The binder covers a surface of the transcription elongation factor GreA from Rhodopseudomonas palustris that is built mostly from loops, with contributions from strands and a helix. Hydrophobic side chains lie there alongside charged and polar ones. The starting design, a 75-residue minibinder, meets this surface with its third and fourth helices and nearby loops.

Target sequence: MEKVPMTANGYAALQVELKQRQTVDRPRIIEHIAEARSHGDLSENAEYHAAKEEQSHNEGRIADLEDKLARADVIDITKLSGDTIMFGATVTLVDEDTEKKAVWQIVGEPEADAKKGRISITSPLARALIGKKKGASVEVMAPGGAKAYEITKVEWREPS

Starting binder sequence: GSRSRLAELARRLIARARAGTLTAEDVREAIKDLSREDAEELVEAFSDVDHRIMYRLVAFVTQAMSENPKFQAEQ

Predicted structure:
């Protein structure tokens, strides 16, 4: 089984989601299905069909979480320091064309979430950053052409 | 010199990763006597390899550094 890296915080967050889905959502959905069945003909019961769809979605996510957690190599990045970008680093970038600033943490694929500032170590941007240091420039290919960024900060922290 | 030995080490670790025989213990042993600077240079050498193995190599070095007091932040 192929292992993938994951931050300790990301691993814990996925465990919390799995437990919620298994111990709260699953029983609630099962009860909802039973209640919907008591209301009549199942073939035309919209409530029953909606509950079954929710069940399918929840069970699919549970299976996905179980697989990802079983494959995780958990790394405690809070023990690290220095200006060289490695797994778990939080990196501040400045777009050399627009001067816009962005902050990204390089994390395992299962815990990536762009809305929360986390990019997967497998992404083109993360691949370009790995091994680079504060003060360096990196170039990443994008649909509109190459984009250049300056690395202005590297830090080792877990979000609260 | 020491750079030649570091390049040879990188090559051996990459070969084991490609073969699917690299372990966390292999990497832990490989870096235990390196300076922080040499361990970081090893990570830079991994950035040019195939992405399927790059992240595993980088993760193993990161993990080994996080577990070894030699590389940990002072408190």
């Amino acid at each position: 089984m192929e292992k993938v890296p994951m931050t300790a915080n990301g691993y814990a967050a996925l465990q919390v989601e799995l437990k919620q889905r298994q111990t709260v959502d699953r029983p609630r959905i099962i009860e909802h299905i039973a209640e919907a069945r008591s209301h009549g003909d199942l073939s035309e019961n919209a409530e029953y069909h909606a509950a079954k769809e929710e069940q399918s979605h929840n069970e699919g996510r549970i299976a996905d979480l179980e697989d990802k957690l079983a494959r995780a190599d958990v790394i405690d990045i809070t023990k690290l320091s220095g200006d060289t970008i490695m797994f778990g680093a939080t990196v501040t970038l400045v777009d050399e064309d627009t001067e816009k600033k962005a902050v990204w943490q390089i994390v395992g694929e299962p815990e990536a979430d762009a809305k929360k500032g986390r990019i997967s170590i497998t992404s083109p941007l993360a691949r370009a950053l790995i091994g680079k240091k504060k003060g360096a420039s990196v170039e990443v290919m994008a649909p509109g052409g190459a984009k250049a960024y300056e690395i202005t900060k590297v830090e080792w922290r877990e979000p609260s | 010199g020491s750079r030649s030995r570091l390049a040879e080490l990188a090559r051996r670790l990459i070969a084991r990763a490609r073969a699917g025989t690299l372990t966390a213990e292999d990497v832990r042993e490989a870096i235990k006597d390196l300076s922080r600077e040499d361990a970081e240079e090893l990570v830079e050498a991994f950035s040019d390899v195939d992405h399927r193995i790059m992240y595993r190599l980088v993760a193993f070095v990161t993990q080994a550094m996080s577990e070894n007091p030699k590389f940990q932040a002072e408190q």

Every structure and binding effect described here is computed, and nothing has been measured.

## Candidate 1

In the binder, loop residue His51 rests against the target's Arg127, and Val58 in helix 4 against the target's Ile121 and Ile130. What follows from changing histidine 51 to glutamate and valine 58 to tryptophan?

Prediction: Modelled affinity is far lower, and the starting design remains the running best. Glu51 forms a salt bridge with Arg127, and Trp58 reaches that arginine as well as both isoleucines, but the binder's Tyr55 loses its contacts with the target's Glu2 and Pro5. The bulky indole may displace helix 4, although this pair cannot show which substitution is responsible.

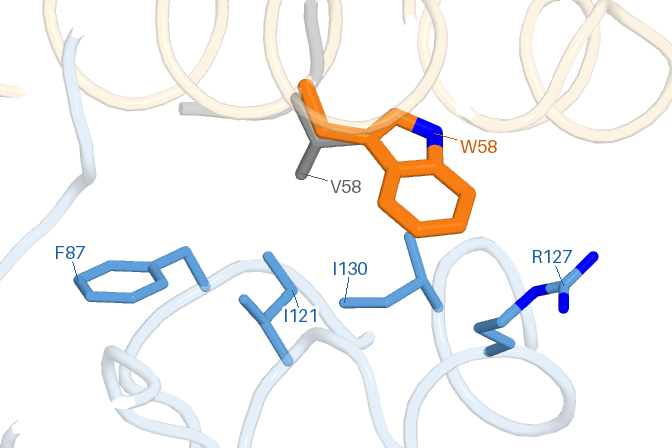
Valine 58 to tryptophan, with the old side chain gray, the new one orange and the target's Phe87, Ile121, Arg127 and Ile130 blue. In every panel, a dashed line is a polar contact in that particular model; a bond that most other predictions lack is treated as absent in the text.

## Candidate 2

On binder helix 4, Phe60 grazes the target's Asp73, while Thr62 sits against the target's Phe87. How does the design fare on changing phenylalanine 60 to tyrosine and threonine 62 to tyrosine?

Prediction: It ranks far worse, so neither substitution is kept. No reliable bound arrangement emerges, leaving no new contacts to read. Position 60 gains only a hydroxyl whereas position 62 gains a whole ring, which makes crowding at 62 the likelier, though unproven, cause.

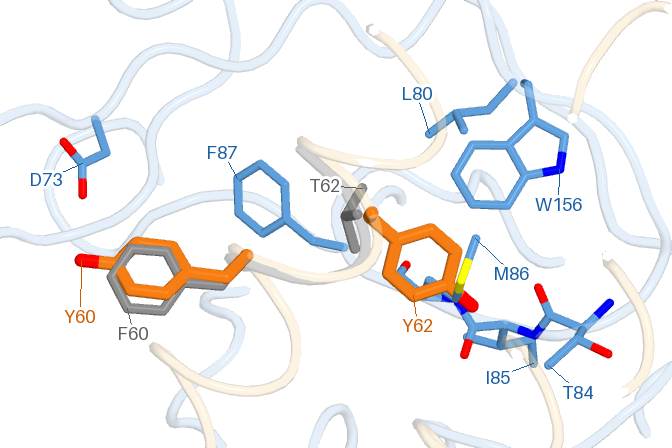
Threonine 62 to tyrosine and phenylalanine 60 to tyrosine, laid onto the earlier design's pose, near target residues including Asp73, Met86 and Phe87.

## Candidate 3

The binder's His51 and Met54, the latter in helix 4, both lean on the target's Arg127. What is the effect of histidine 51 to aspartate together with methionine 54 to tyrosine?

Prediction: The pair is expected to hurt badly and is dropped. Asp51 makes a salt bridge with Arg127, Tyr54 contacts the target's Arg127 and Ile130, and the backbones of binder Ser47 and Val49 gain hydrogen bonds to the arginine. These gains do not explain the loss, and neither substitution can be singled out.

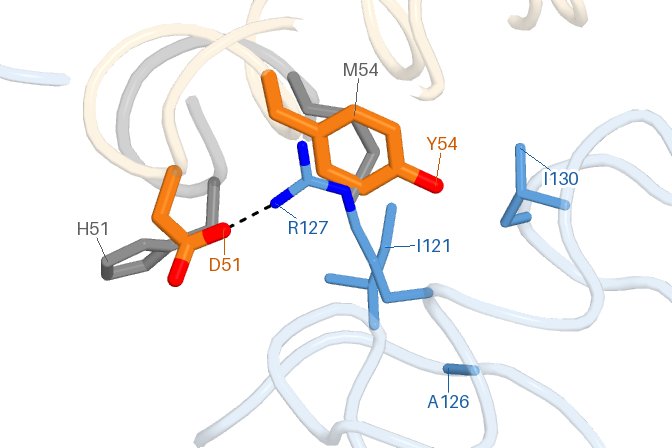
Methionine 54 to tyrosine and histidine 51 to aspartate, with the target's Ile121, Ala126, Arg127 and Ile130.

## Candidate 4

Binder Thr62 presents a small, branched side chain to the target's Phe87. What happens with threonine 62 to tryptophan alone?

Prediction: This is predicted to weaken binding greatly, and threonine stays. The binder can no longer be placed on the target with confidence. Aromatic rings can pack well together, but they need room, and the space beside Phe87 is probably too tight.

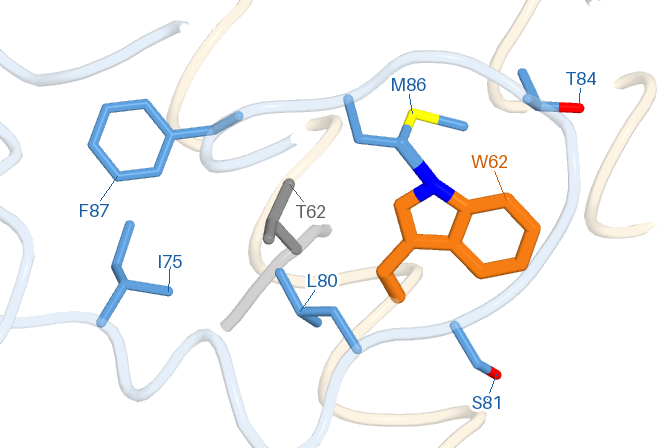
Threonine 62 to tryptophan among target residues including Ile75, Leu80, Met86 and Phe87.

## Candidate 5

At the same binder position, facing the target's Phe87, the next substitution is threonine 62 to leucine. How does an aliphatic side chain compare with the original?

Prediction: Leucine also ranks far worse and is discarded. Again there is no dependable model of the complex. Every replacement tried here is larger than threonine, suggesting a size limit, though each also removes threonine's branching and hydroxyl close to the backbone.

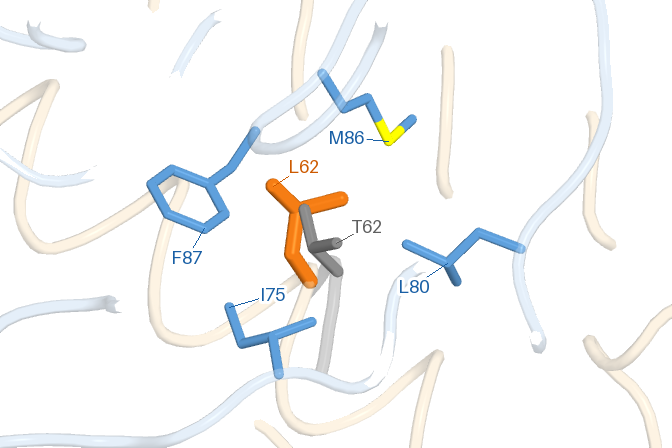
Threonine 62 to leucine beside the target's Ile75, Leu80, Met86 and Phe87.

## Candidate 6

Gln72, in the loop at the binder's C-terminal end, lies against the target's Lys79. What does glutamine 72 to asparagine do?

Prediction: Computed affinity is about the same, and the running best keeps glutamine. The shorter amide only brushes Lys79, so close packing by this side chain seems to contribute little.

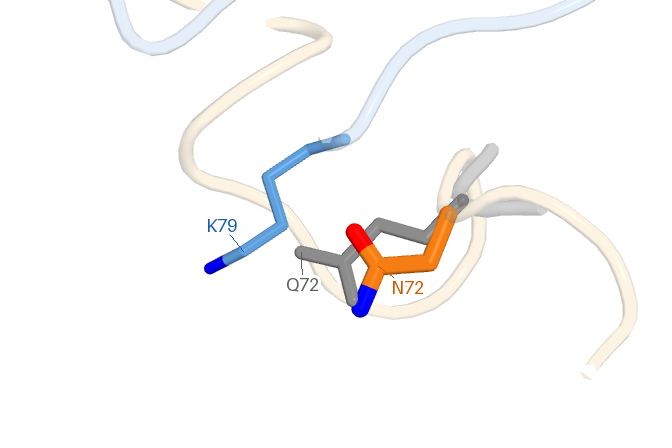
Glutamine 72 to asparagine next to the target's Lys79.

## Candidate 7

Ser66 in binder helix 4 touches the target's Leu80, and the binder's loop residue Ala73 shares a backbone hydrogen bond with the target's Lys79. Do serine 66 to phenylalanine and alanine 73 to leucine help, hurt or change nothing?

Prediction: The modelled interface deteriorates, and both are left behind. Phe66 spreads over the target's Asp76, Lys79 and Leu80, while Leu73 touches the target's Ser81 and lacks the backbone bond. Elsewhere, binder His51 and Met54 gain contacts with target Thr122 and Ile121 respectively, binder Tyr55 switches its hydrogen bond from target Glu2 to the Pro5 backbone, and binder Gln72 leaves Lys79. Such distant changes suggest that one or both larger side chains shift the whole binder.

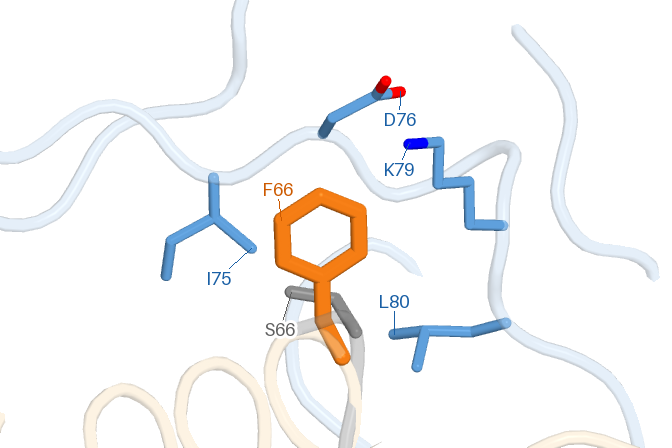
Serine 66 to phenylalanine with the target's Ile75, Asp76, Lys79 and Leu80.

## Candidate 8

Met54 lays a flexible, nonpolar side chain from binder helix 4 against the target's Arg127. What comes of methionine 54 to glutamine?

Prediction: The substitution is predicted to strengthen binding, and this candidate becomes the running best. Gln54 makes only glancing contact with the target's Arg127 and Ile130, while the binder's Glu44 gains a salt bridge with the target's Lys133. A polar amide may suit the arginine's surroundings better than methionine does, or the benefit may come indirectly through the new salt bridge.

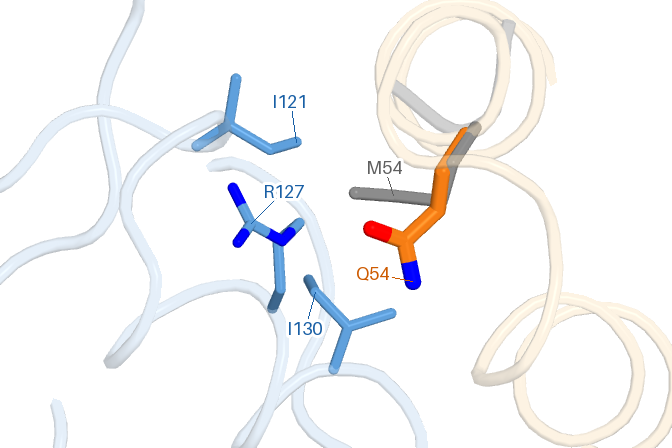
Methionine 54 to glutamine near the target's Ile121, Arg127 and Ile130.

## Candidate 9

With Gln54 in place, Arg56 in binder helix 4 forms a salt bridge with the target's Glu2, and binder Gln72 touches the target's Lys79. How do arginine 56 to lysine and glutamine 72 to histidine affect the ranking?

Prediction: The candidate ranks better, and both substitutions join Gln54 in the running best. Lys56 keeps the positive charge and the bridge to Glu2, and His72 still rests on Lys79. The unchanged contacts offer no explanation, and credit cannot be assigned to either substitution alone.

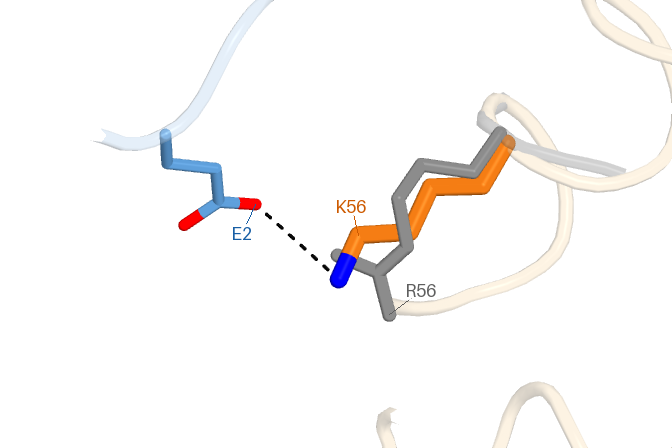
Arginine 56 to lysine opposite the target's Glu2.

## Candidate 10

Asp50 sits in the loop between binder helices 3 and 4 and has no lasting contact with the target. What is expected from aspartate 50 to proline?

Prediction: Modelled affinity is lower, so aspartate is retained. Pro50 makes no consistent contact either, so the cause is presumably indirect. Proline restricts the backbone and lacks an amide hydrogen, which could distort the link between the two binding helices.

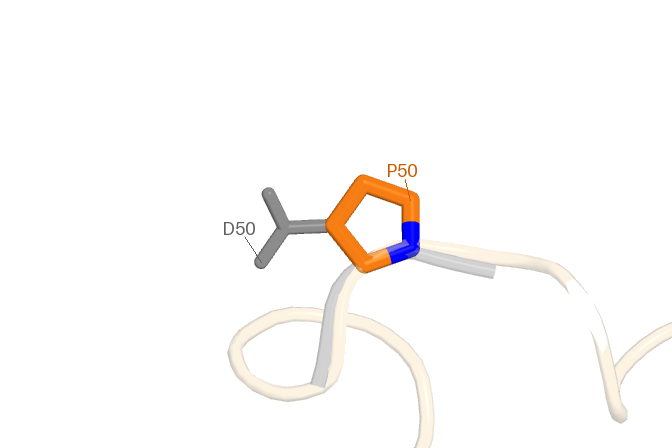
Aspartate 50 to proline, with no target residue near enough to be drawn.

## Candidate 11

From binder helix 4, Tyr55 hydrogen-bonds to the target's Glu2 and nestles against its Pro5, Ile121 and Thr122. How does the design respond to tyrosine 55 to alanine?

Prediction: The change is expected to hurt, and tyrosine stays. Ala55 reaches only Ile121. Binder Arg36, Glu40 and Val49 gain hydrogen bonds to target Ser81, Thr84 and Arg127 respectively, while binder Glu44 loses its bridge to target Lys133. The added bonds apparently cannot replace a side chain that supplies both broad packing and a hydroxyl.

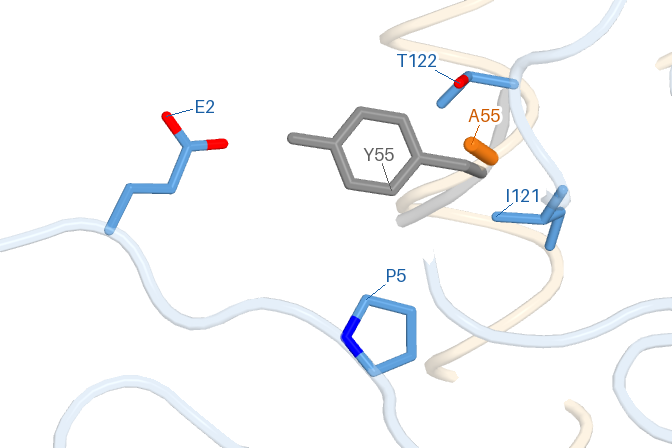
Tyrosine 55 to alanine with the target's Glu2, Pro5, Ile121 and Thr122.

## Candidate 12

Ser47 in binder helix 3 just skims the target's Ile130. Where does serine 47 to alanine leave the design?

Prediction: It ranks about level with the running best and is not adopted. Ala47 lightly touches the target's Arg127 and Ile130. The serine hydroxyl appears to matter little at this marginal contact.

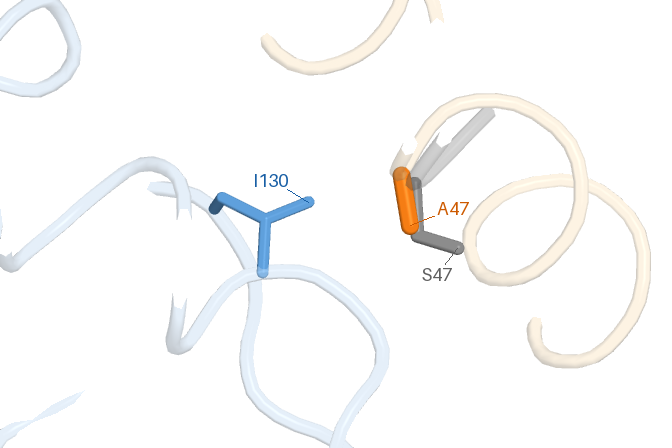
Serine 47 to alanine beside the target's Ile130.

## Candidate 13

Gln63, on binder helix 4, lies against Ile75 in a strand of the target. What results from glutamine 63 to arginine?

Prediction: Computed affinity hardly moves, and glutamine remains. Arg63 keeps the Ile75 contact, packs and forms a salt bridge with the target's Asp73, and hydrogen-bonds to the backbone of target Val74. The cost of stripping water from charged groups and ordering a long side chain may cancel these gains.

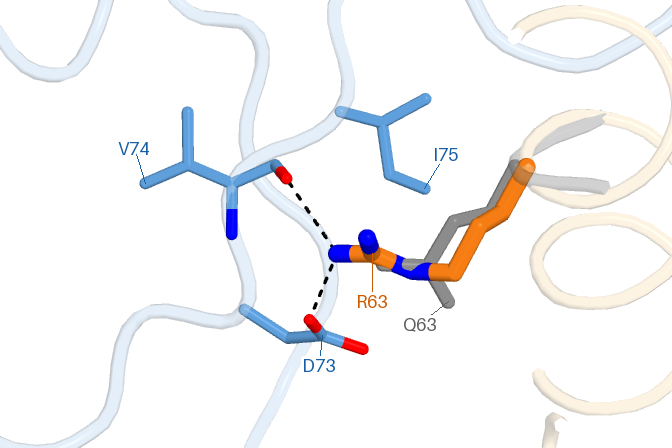
Glutamine 63 to arginine along the target's Asp73, Val74 and Ile75.

## Candidate 14

In the running best, Glu40 of helix 3 rests on the target's Thr84. How does glutamate 40 to leucine compare?

Prediction: The modelled interface is about as good as before, so the running best stands. Leu40 touches the target's Met86 as well as Thr84, and binder Arg36 gains a hydrogen bond to the backbone of target Ser81, but binder Ala73 loses its backbone bond to target Lys79. Gains and losses plausibly balance.

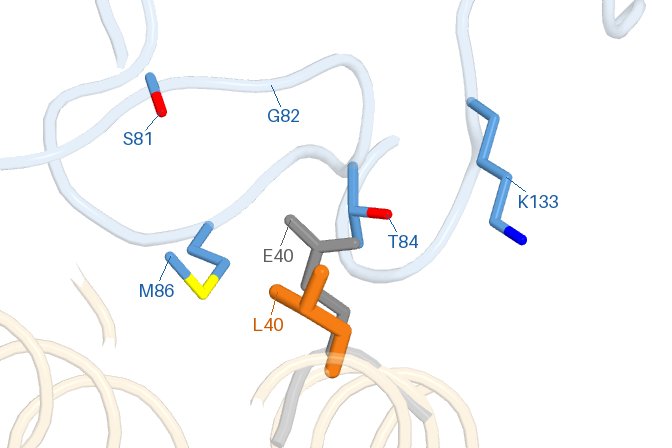
Glutamate 40 to leucine with target residues including Ser81, Thr84, Met86 and Lys133.

## Candidate 15

Ser4 belongs to binder helix 1 and makes no persistent contact with the target. What is the outcome of serine 4 to glutamate?

Prediction: It is expected neither to help nor to hurt, and it is not carried forward. Glu4 also finds no stable partner on the target, so its charge probably has little bearing on the interface.

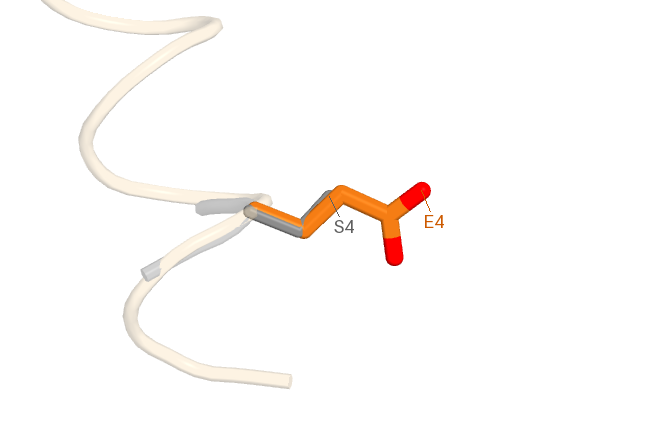
Serine 4 to glutamate, with no target residue within drawing range.

## Candidate 16

The binder's loop residue His51 still leans on the target's Arg127. What does histidine 51 to glutamate do by itself?

Prediction: The ranking is essentially unchanged, and histidine is kept. Glu51 lies against Arg127 without a salt bridge, while the binder's Gln54 and Val49 backbone gain hydrogen bonds to that arginine, and binder Glu40 gains one to target Thr84. This tolerance points to Trp58 as the likelier problem in candidate 1, although the surrounding binder sequence now differs.

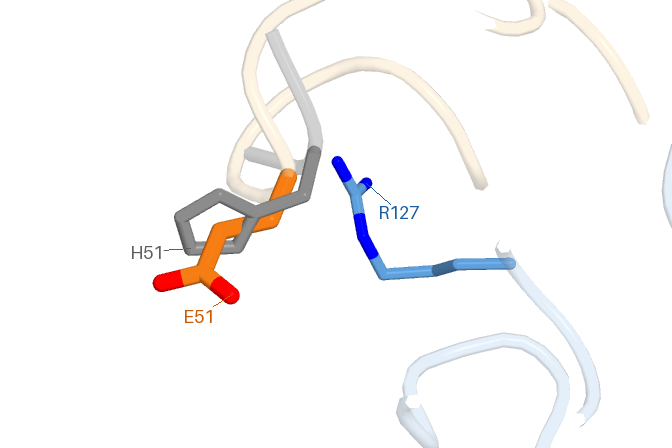
Histidine 51 to glutamate next to the target's Arg127.

## Candidate 17

Val43 in binder helix 3 contacts the target's Met86, and binder Tyr55 engages the target's Glu2, Pro5, Ile121 and Thr122. What happens when valine 43 to asparagine accompanies tyrosine 55 to alanine?

Prediction: Together they are predicted to weaken binding greatly, and neither is kept. Asn43 touches the target's Ile130 instead of Met86, and Ala55 retains only Ile121. The polar gains and losses of candidate 11 recur, but now binder Val58 also loses contact with target Met86 and Ile121. Since Ala55 alone costs less, Asn43 probably adds to the damage by placing a polar amide in a hydrophobic cluster.

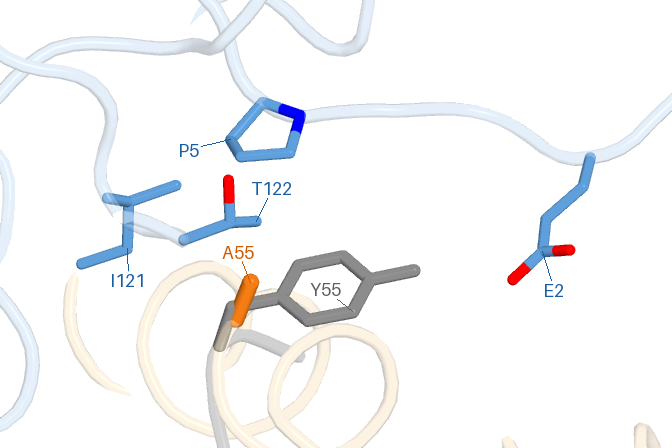
Tyrosine 55 to alanine in this candidate, shown with the target's Glu2, Pro5, Ile121 and Thr122.

## What the predictions favor

The best design overall is candidate 9, which ranks better than the start and carries methionine 54 to glutamine, arginine 56 to lysine and glutamine 72 to histidine.

Final binder sequence: GSRSRLAELARRLIARARAGTLTAEDVREAIKDLSREDAEELVEAFSDVDHRIQYKLVAFVTQAMSENPKFHAEQ

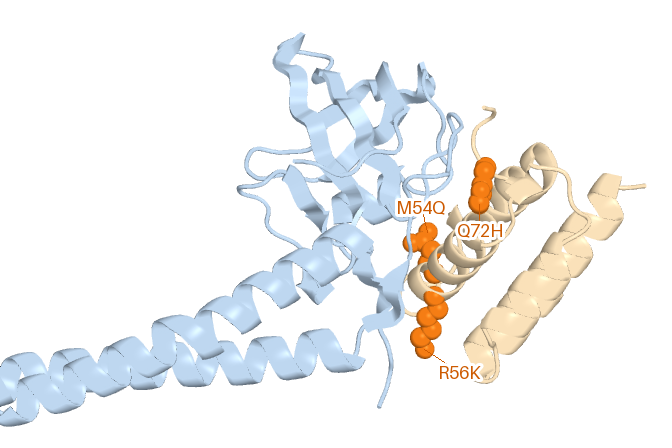
The whole final complex, with the target pale blue, the binder pale orange and the side chains that differ from the start as orange spheres.

The predictions favor compact binder side chains over the target's hydrophobic patch: Val43 on Met86, Val58 on Met86, Ile121 and Ile130, and Thr62 on Phe87. The evidence is most direct for Thr62, since the valines change only in paired substitutions. At binder position 55 they favor the large tyrosine, which spans the target's Pro5, Ile121 and Thr122 and bonds to its Glu2. Binder Ala59, Met65 and Ser66 add packing against target Pro5, Met86 and Leu80, though none is varied alone.

Around this core, the favored design is polar, with binder Gln54 near target Arg127, binder Lys56 paired with target Glu2, binder Glu44 with target Lys133, and binder His72 and Ala73 against target Lys79. Binder positions 4, 40, 47, 51, 63 and 72 each tolerate the single substitution tried, and extra contacts alone do not ensure higher predicted affinity. The predictions argue against larger side chains at 62, trimming 55 to alanine and placing proline at 50. Less certainly, they also disfavor a polar residue at 43, bulk at 58, aspartate at 51 combined with tyrosine at 54, and enlarging 66 and 73 together.